Minibinder design against legumain

The binder covered a patch of the target, legumain asparaginyl peptidase, where the face of a helix met neighboring strands and loops. Nonpolar side chains filled the middle of this surface, and charged ones lay around its rim. All structures and binding changes described here came from computational prediction, and none was measured.

Target sequence: MNKTRRNKCYDMFTGHQYNVIVFWCGHGGWNRLAWGDNTIKGKDVRGILAAMHNVGRYRRMLFVIDACYSGSIGEACLGLPGVLFVTAANADEPSKADKKGIDMGVWLSNGFARAFHETVDERPDITLRDLYYILARNTVGSHATIYNAECYGNLFHLTMGEYLNR

Starting minibinder, 63 residues: MEELMKLKKIEVDGTTFLVELKLLARDDENVLIAYAKDDDDNFYEIRIRDDGGKYTTEKERLN

Folding the sequences together gives this model.
């Protein structure tokens, strides 16, 4: 799924034993993702992802989180098999994904989501390592971070092509 | 389908579930797959077919 910008973050899911991209864009807090009046805690994200993997709902998952303190979700989920977390912020910092300009139509994105979409559209076979480098270079006001690579695979060889070839 | 994409809780057969993750099925744009938990930390996959506002649901416990 290449649609991730409009309003709410949407995920692409391929059913059974497939590679899945989850793109979350929204407001976050330390160790939780928030939307409206609800929060989803890191432990609950961890629990559902573990359960999904145990029954074969994904082989590999790329979990991209553009939210404040999004690294704290990555930290809560360390050890999950097959999941790579790419977050717009480390565990101790806000992301600028929620920053707004004064002018209509000037939602000043932090560069993370834009860099992700533009890079993947232009280089659908980019390695995950090179994608991360581009995200890190183009993210403003926070530090793009990777979590759980040791349970995922070799980022120098694995590419976005695993998620985008249909 | 837009209304389903906004749900944070789903009631199925009189039981209310807190949605953790919502995904669209890859091969069927009319199916929403919701992943949810109950108050006892049981995890569920809920498949919701939206046929022009008419819904059918199937639930499967994952753990």
């Amino acid at each position: 799924m290449n649609k991730t910008r409009r309003n709410k973050c949407y995920d692409m899911f391929t059913g059974h034993q497939y590679n899945v991209i989850v793109f979350w864009c929204g407001h976050g807090g330390w160790n939780r993702l928030a939307w409206g009046d609800n929060t989803i805690k890191g432990k609950d994200v961890r629990g559902i992802l573990a359960a999904m993997h145990n029954v074969g709902r994904y082989r590999r998952m790329l979990f991209v989180i553009d939210a404040c303190y999004s690294g704290s979700i990555g930290e809560a989920c360390l050890g999950l098999p097959g999941v790579l977390f790419v977050t717009a912020a480390n565990a101790d910092e806000p992301s600028k994904a929620d920053k707004k300009g004064i002018d209509m139509g000037v939602w000043l994105s932090n560069g993370f989501a834009r860099a992700f979409h533009e890079t993947v559209d232009e280089r659908p076979d980019i390695t995950l390592r090179d994608l991360y480098y581009i995200l890190a270079r183009n993210t403003v006001g926070s530090h793009a971070t990777i979590y759980n690579a040791e349970c995922y695979g070799n980022l120098f060889h694995l590419t976005m092509g695993e998620y985008l070839n249909r | 389908m837009e209304e389903l994409m906004k749900l944070k809780k789903i009631e199925v057969d009189g039981t209310t579930f807190l949605v953790e993750l919502k995904l669209l099925a890859r091969d069927d744009e009319n199916v929403l797959i919701a992943y949810a938990k109950d108050d006892d930390d049981n995890f569920y996959e809920i498949r919701i077919r939206d046929d022009g506002g008419k819904y059918t649901t199937e639930k499967e416990r994952l753990n």

The starting design presented a sheet to the target. Binder L21, Y35, F43 and L62 lay against the target helix around I48, A51 and M52, and binder K8 and K22 rested on target W35. Binder K37 formed a salt bridge with target D44, as did binder E45 and E60 with target R57. Every mutation below was made in the binder, on the best design so far, called the template.

Trial 1. Following L18Y+L21E+E60R, the complex showed impaired predicted binding, and the starting design remained the template. No reliable pose emerged, so only the old contacts offered clues. Binder L21 had packed on target M52, a poor partner for a carboxylate, and an arginine replacing binder E60 could have repelled target R57. Binder L18 had made no consistent contact.

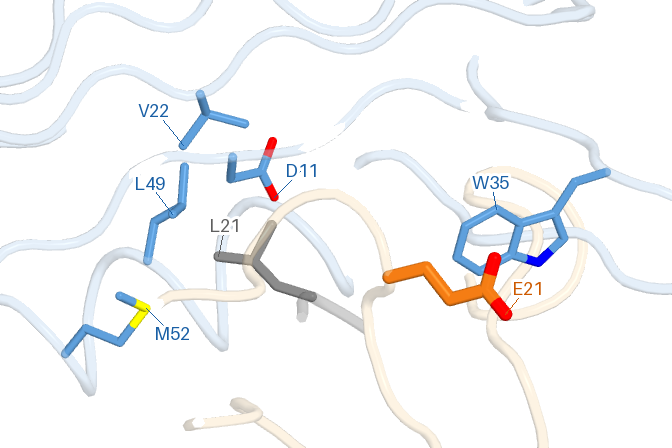
L21E laid onto the earlier design's pose near target V22, L49 and M52, with the old side chain gray, the new one orange and target residues blue, as in all close-ups. Here and below, any dashes link polar atoms that lie close in one sampled model; only those that persist from model to model count as bonds in the text.

Trial 2. The K8P+L18Q+L23W variant's predicted affinity rose above the template's, and it became the new template. In strand 2, binder L23 had lain against target D11, whereas the larger tryptophan reached target C9, M12 and M52, plausibly better company for a nonpolar side chain. Binder P8 kept the loop's contact with target W35 and added N38, while binder Q18 hydrogen-bonded to the backbone of target T39. Any of these could have contributed.

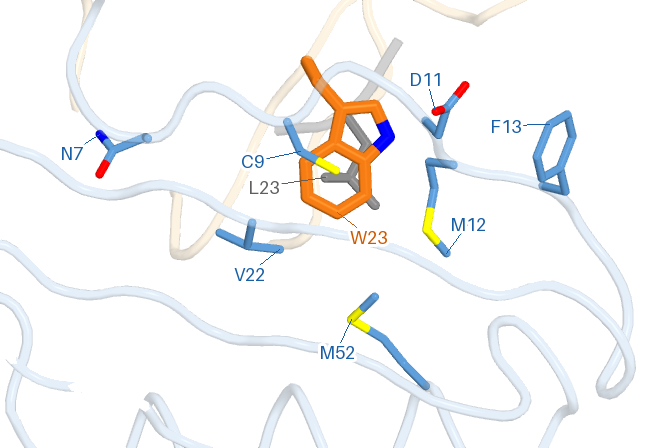
L23W with target C9, D11, M12 and M52.

Trial 3. F43L favored complex formation in the prediction and was carried forward. In strand 4, the phenylalanine had covered target G47, I48 and A51, while leucine touched only I48. The binder shifted, bringing its L21 onto target I40 and I48 and pulling its P8 away from target W35 and N38. The gain may have come from this reseating, since the local contacts did not explain it.

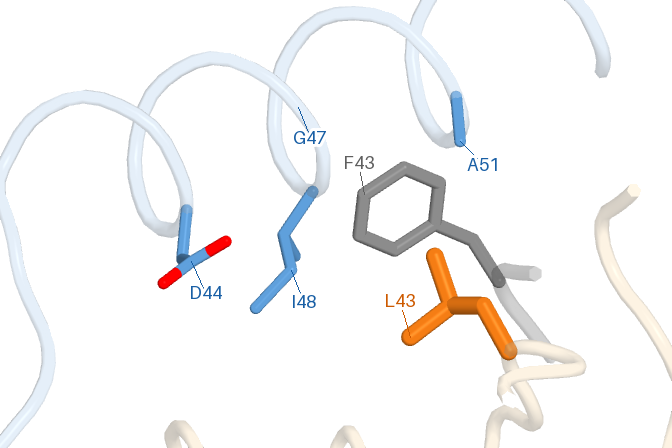
F43L beside target G47, I48 and A51.

Trial 4. The model indicated that V19A+E45P greatly weakened the interface, and the template stayed. The variant could not be placed with confidence. Binder V19 had packed on target W35, and binder E45 had paired with target R57. Alanine offered less surface, while proline removed both the charge and a backbone NH, possibly disrupting strand 4.

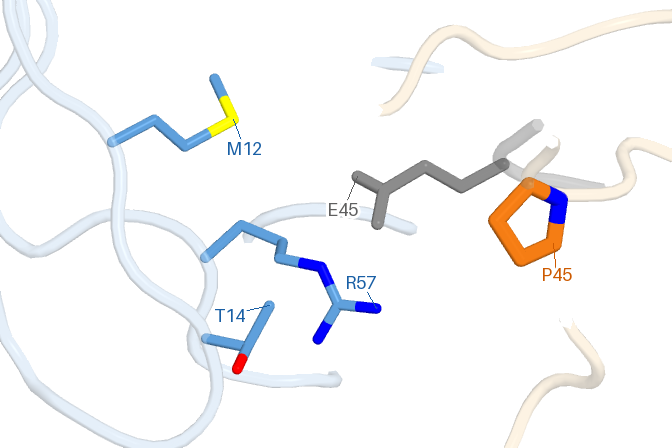
E45P laid onto the earlier design's pose near target R57.

Trial 5. K6E+E20L rendered the binder stickier toward the target in the model, and both mutations joined the template. Binder E20 in strand 2 had sat close to the like charge of target D44. Leucine presumably relieved that repulsion, and it packed on target I40, D44 and I48. In helix 1, binder K6 had only grazed target W35, whereas E6 made a backbone hydrogen bond to it. The pose moved again, returning binder P8 to target W35 and N38 and taking binder L21 off target I40 and I48.

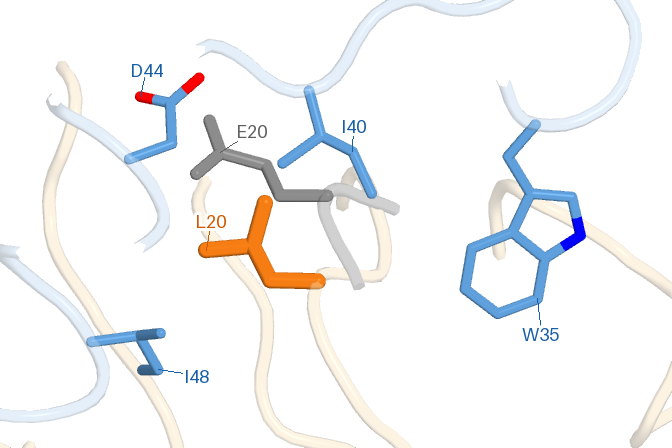
E20L with target I40, D44 and I48.

Trial 6. Following K9R+Y35L+A36M, predicted binding was severely impaired, and the template was kept. There was no trustworthy pose. Binder K9 had touched target N38, and binder Y35 in strand 3 had spanned target I48 and M52. Losing that ring could have cost packing, or methionine could have crowded the spot where binder A36 just brushed target I48.

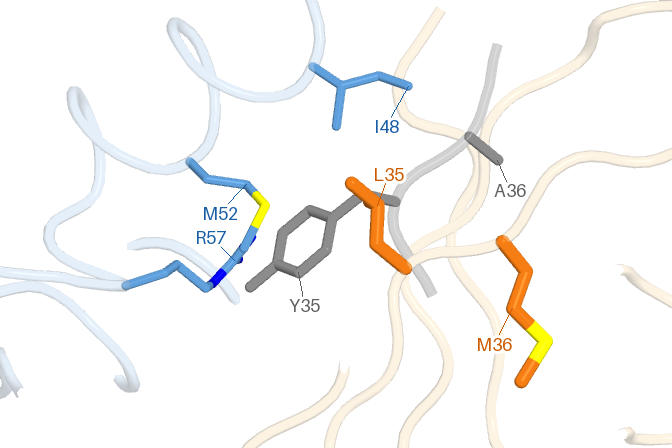
Y35L and A36M near target I48, M52 and R57.

Trial 7. The A36F variant's computed affinity sank far below the template's, and it was discarded. This mutation alone was enough to leave the binder without a credible pose. Since alanine had hardly touched target I48, lost contact was an unlikely cause. Together with the methionine variant, the result suggested that position 36 had little room, either at the interface or within the binder's fold.

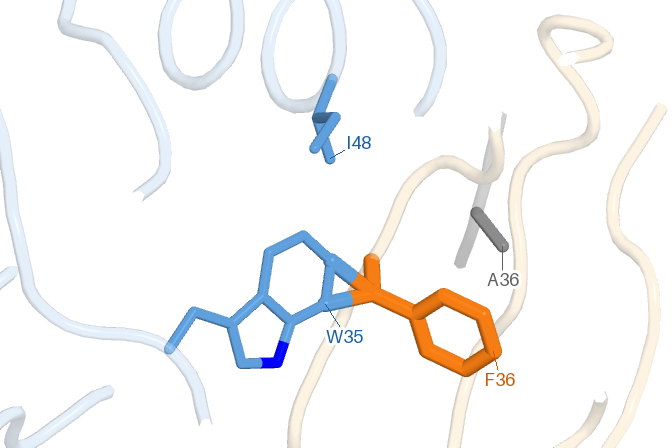
A36F near target W35 and I48.

Trial 8. Y35W+E60Q was predicted to strongly disfavor complex formation and was not kept. The binder's new tryptophan retained target I48 and M52 and reached Y58 and M61, but binder L21 and W23 both lost target M52, and L21 also lost target F63. In strand 5, glutamine reduced the salt bridge with target R57 to a hydrogen bond. The bigger ring may have displaced its neighbors, although the lost charge could also have been responsible.

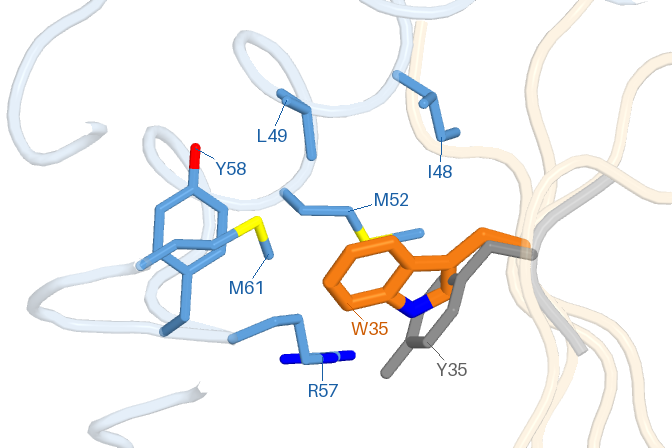
Y35W with target I48, M52, Y58 and M61.

Trial 9. According to the model, K22I+L43F strengthened the interface, and this variant became the template. Binder I22 packed on target W35 as the lysine had, but with an uncharged, branched side chain well suited to a strand. Restoring binder F43 added target A51 to the leucine's contacts with G47 and I48. Binder R26 gained a salt bridge to target D11 as binder W23 lost a hydrogen bond to it. Given trial 3, either isoleucine supplied the gain or the preference at position 43 depended on its surroundings.

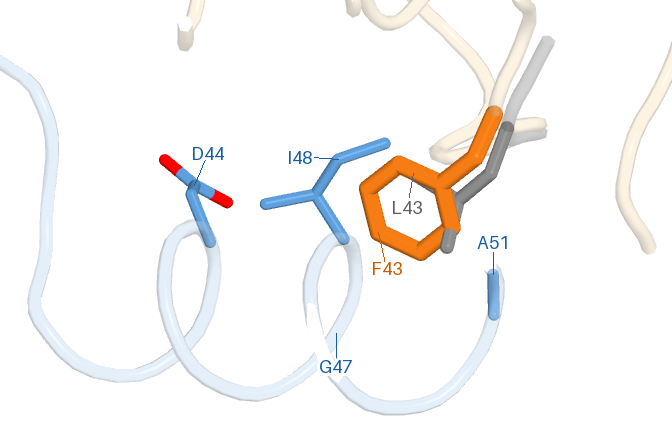
L43F beside target G47, I48 and A51.

Trial 10. E6L+K37E left the binder less sticky toward the target in the prediction, so the template stood. Binder L6 kept the backbone hydrogen bond to target W35, which needed no particular side chain. In strand 3, however, the salt bridge from binder K37 to target D44 gave way to neighboring negative charges, the likelier cause. Binder K9, Q18 and L20 also lost their contacts with target N38, T39 and D44, respectively.

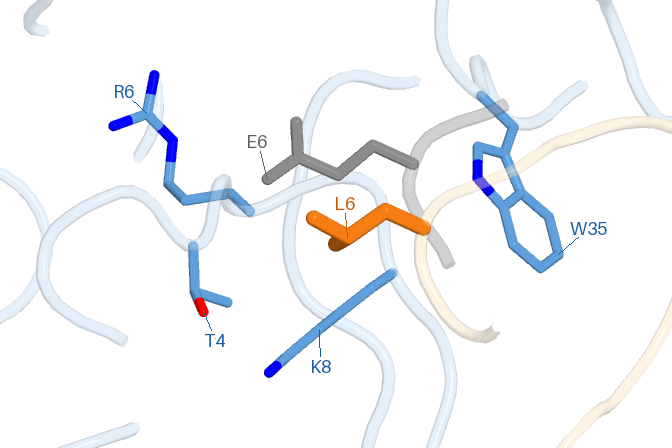
E6L near target R6, K8 and W35.

Trial 11. Following L7K+W23Y+Y35E, the complex showed sharply impaired predicted binding, and the mutations were dropped. Binder position 7 only skimmed target W35 with either residue. Binder Y23 touched target M12 in place of the tryptophan's C9, V22 and M52. Binder E35 still lay on target I48 and M52, but put a charge against nonpolar side chains. Both changes plausibly degraded the hydrophobic center.

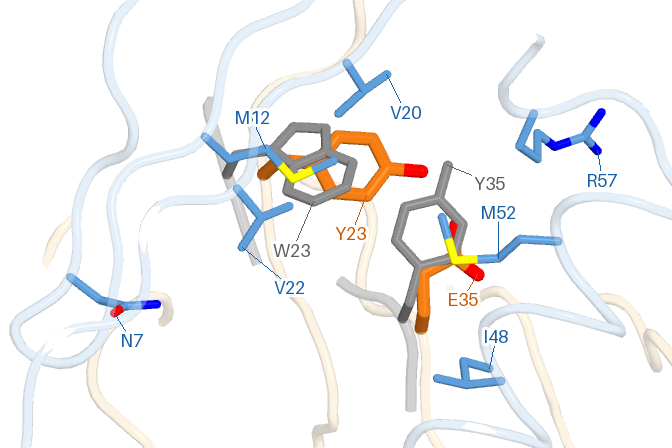
W23Y and Y35E with target M12, V22, I48 and M52.

Trial 12. The L20E+E60R variant's predicted affinity fell well below the template's, and it was set aside. Binder E20 lost the leucine's contact with target I40 and again approached the acidic target D44. Binder R60 faced target R57 where a salt bridge had been. Repulsion at either site could have accounted for the large loss.

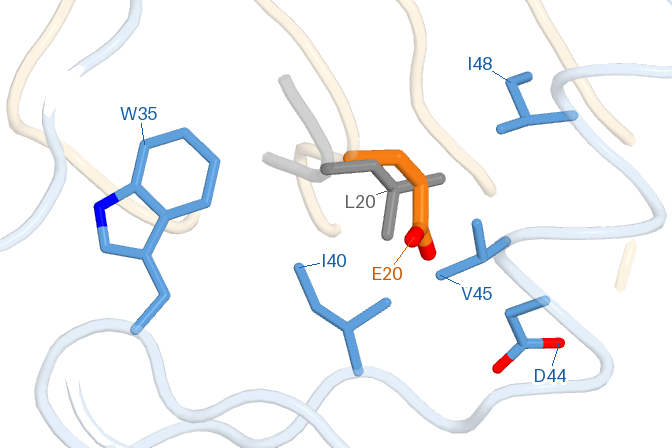
L20E with target I40, D44 and I48.

Trial 13. L21R+Y35K heavily disfavored complex formation in the model, and the template was unchanged. No dependable pose was found. Binder L21 had packed on target M52 and F63, and binder Y35 on target I48 and M52. Like the glutamates tried earlier at these positions, the basic residues were probably costly to bury against so nonpolar a surface.

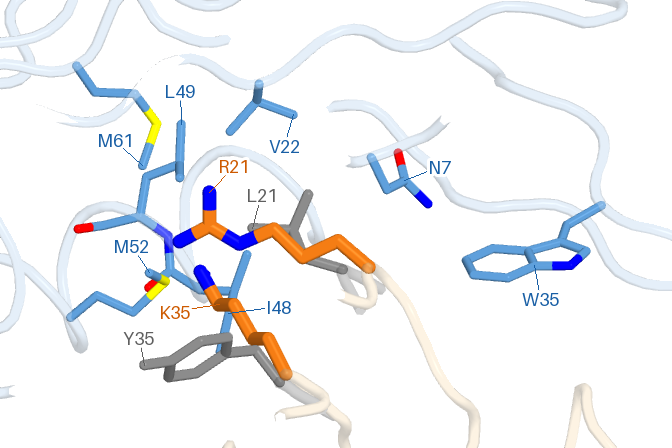
L21R and Y35K laid onto the earlier design's pose near target I48, L49 and M52.

Trial 14. The model indicated that L24I+A25L left the interface about as strong as before, and the template was retained. Binder position 24 made no lasting contact with either residue. In the adjoining loop, binder L25 reached target F13, which alanine had not. Meanwhile binder W23 lost target V22 and M52, and binder R26 lost its salt bridge to target D11, so gains and losses may have canceled.

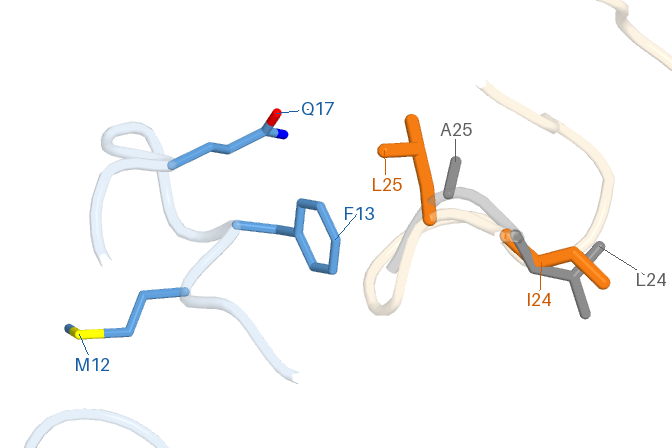
A25L and L24I near target M12, F13 and Q17.

Trial 15. R47W made the binder no more or less sticky in the prediction and was not adopted. Neither side chain at this strand 4 position engaged the target consistently. The salt bridge between binder R26 and target D11 disappeared again without an evident penalty, suggesting that it contributed little.

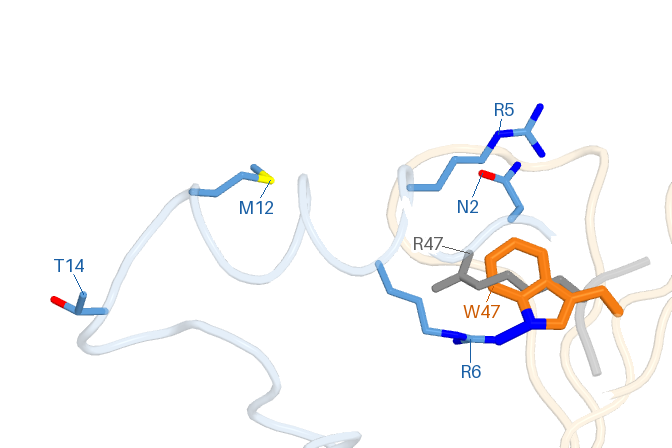
R47W near target R6, M12 and T14.

Trial 16. Following K37R+F43Y, predicted binding was essentially unchanged, and the template stayed. Binder R37 preserved the salt bridge to target D44, though it also came near the positive target K43. Binder Y43 covered target G47, I48 and A51 just as phenylalanine had. Keeping the charge and the ring apparently kept what mattered.

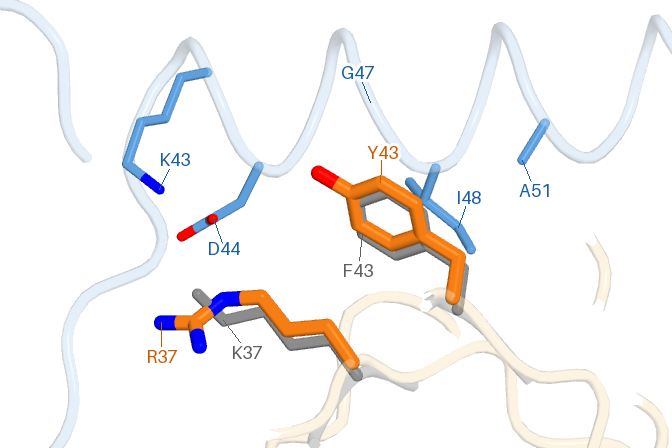
F43Y and K37R with target K43, D44, G47, I48 and A51.

Trial 17. The F43Y+L62Q variant's computed affinity dropped far below the template's, and it was not kept. Binder L62, near the chain's end, had packed on target A51, whereas glutamine only grazed target R57. The binder shifted, its Y43 lost steady contact, and its K37 no longer paired with target D44. Because tyrosine had been tolerated in trial 16, L62Q was the stronger suspect, perhaps through loss of a nonpolar anchor.

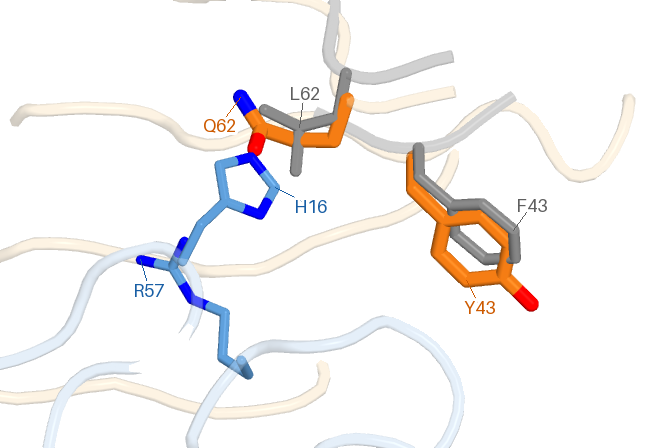
F43Y and L62Q, with the old binder laid onto the new pose, near target H16 and R57.

Trial 18. P8Q+W23V was predicted to disfavor complex formation, and the template held. Binder Q8 kept target W35, added G36, and made hydrogen bonds to target D37 and N38 involving backbone atoms, but binder E6 lost its own bond to target W35. Binder V23 touched target C9 and M12 but, unlike tryptophan, did not reach V22 or M52. Binder L21 also lost target F63. The new polar contacts apparently did not make up for the reduced packing.

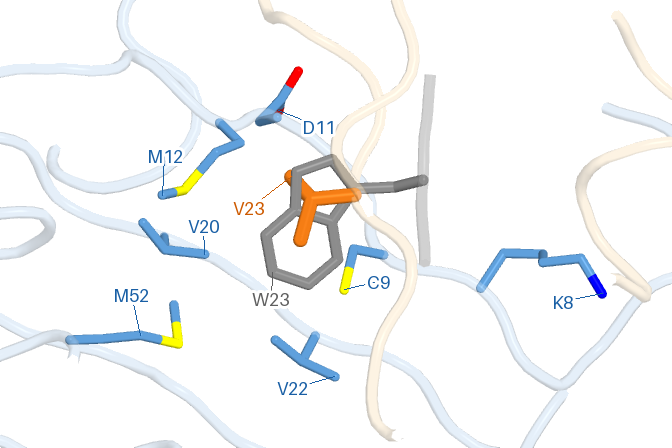
W23V with target C9, M12, V22 and M52.

The best design overall was the template from trial 9, which differed from the start by K6E+K8P+L18Q+E20L+K22I+L23W. Its predicted binding was far better than the starting design's, and its interface was modelled with confidence.

Final sequence: MEELMELPKIEVDGTTFQVLLIWLARDDENVLIAYAKDDDDNFYEIRIRDDGGKYTTEKERLN

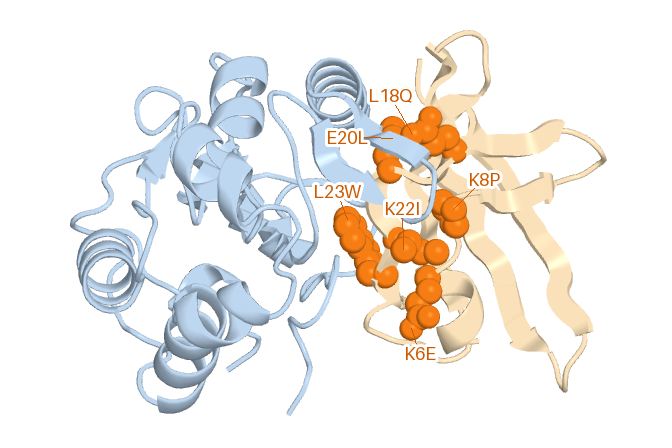
The whole final complex, with the target pale blue, the binder pale orange and the side chains that differ from the start shown as orange spheres.

The predictions favored a nonpolar center over target I40, I48, M52 and F63, supplied by binder L20, L21 and Y35, with W23 extending to target C9 and V22. Tyrosine was never successfully replaced at binder position 35, nor tryptophan at 23. Beside this center, they favored a hydrophobic or aromatic residue at binder position 43 and leucine at 62, against the target helix. Target W35 was covered by binder P8, V19 and I22, with binder Q18 hydrogen-bonding nearby to target T39. At the rim, they favored complementary charges: lysine or arginine at binder position 37 for target D44, and glutamates at 45 and 60 for target R57.

The changes to avoid, by the same predictions, were bulk at binder position 36, charge at 21 or 35, acids facing target D44, a base at position 60 facing target R57, and proline at 45. Mutations at binder positions 24, 25 and 47 brought no predicted gain. Only A36F was isolated among the harmful changes, so the other warnings rested on inference from combined mutations.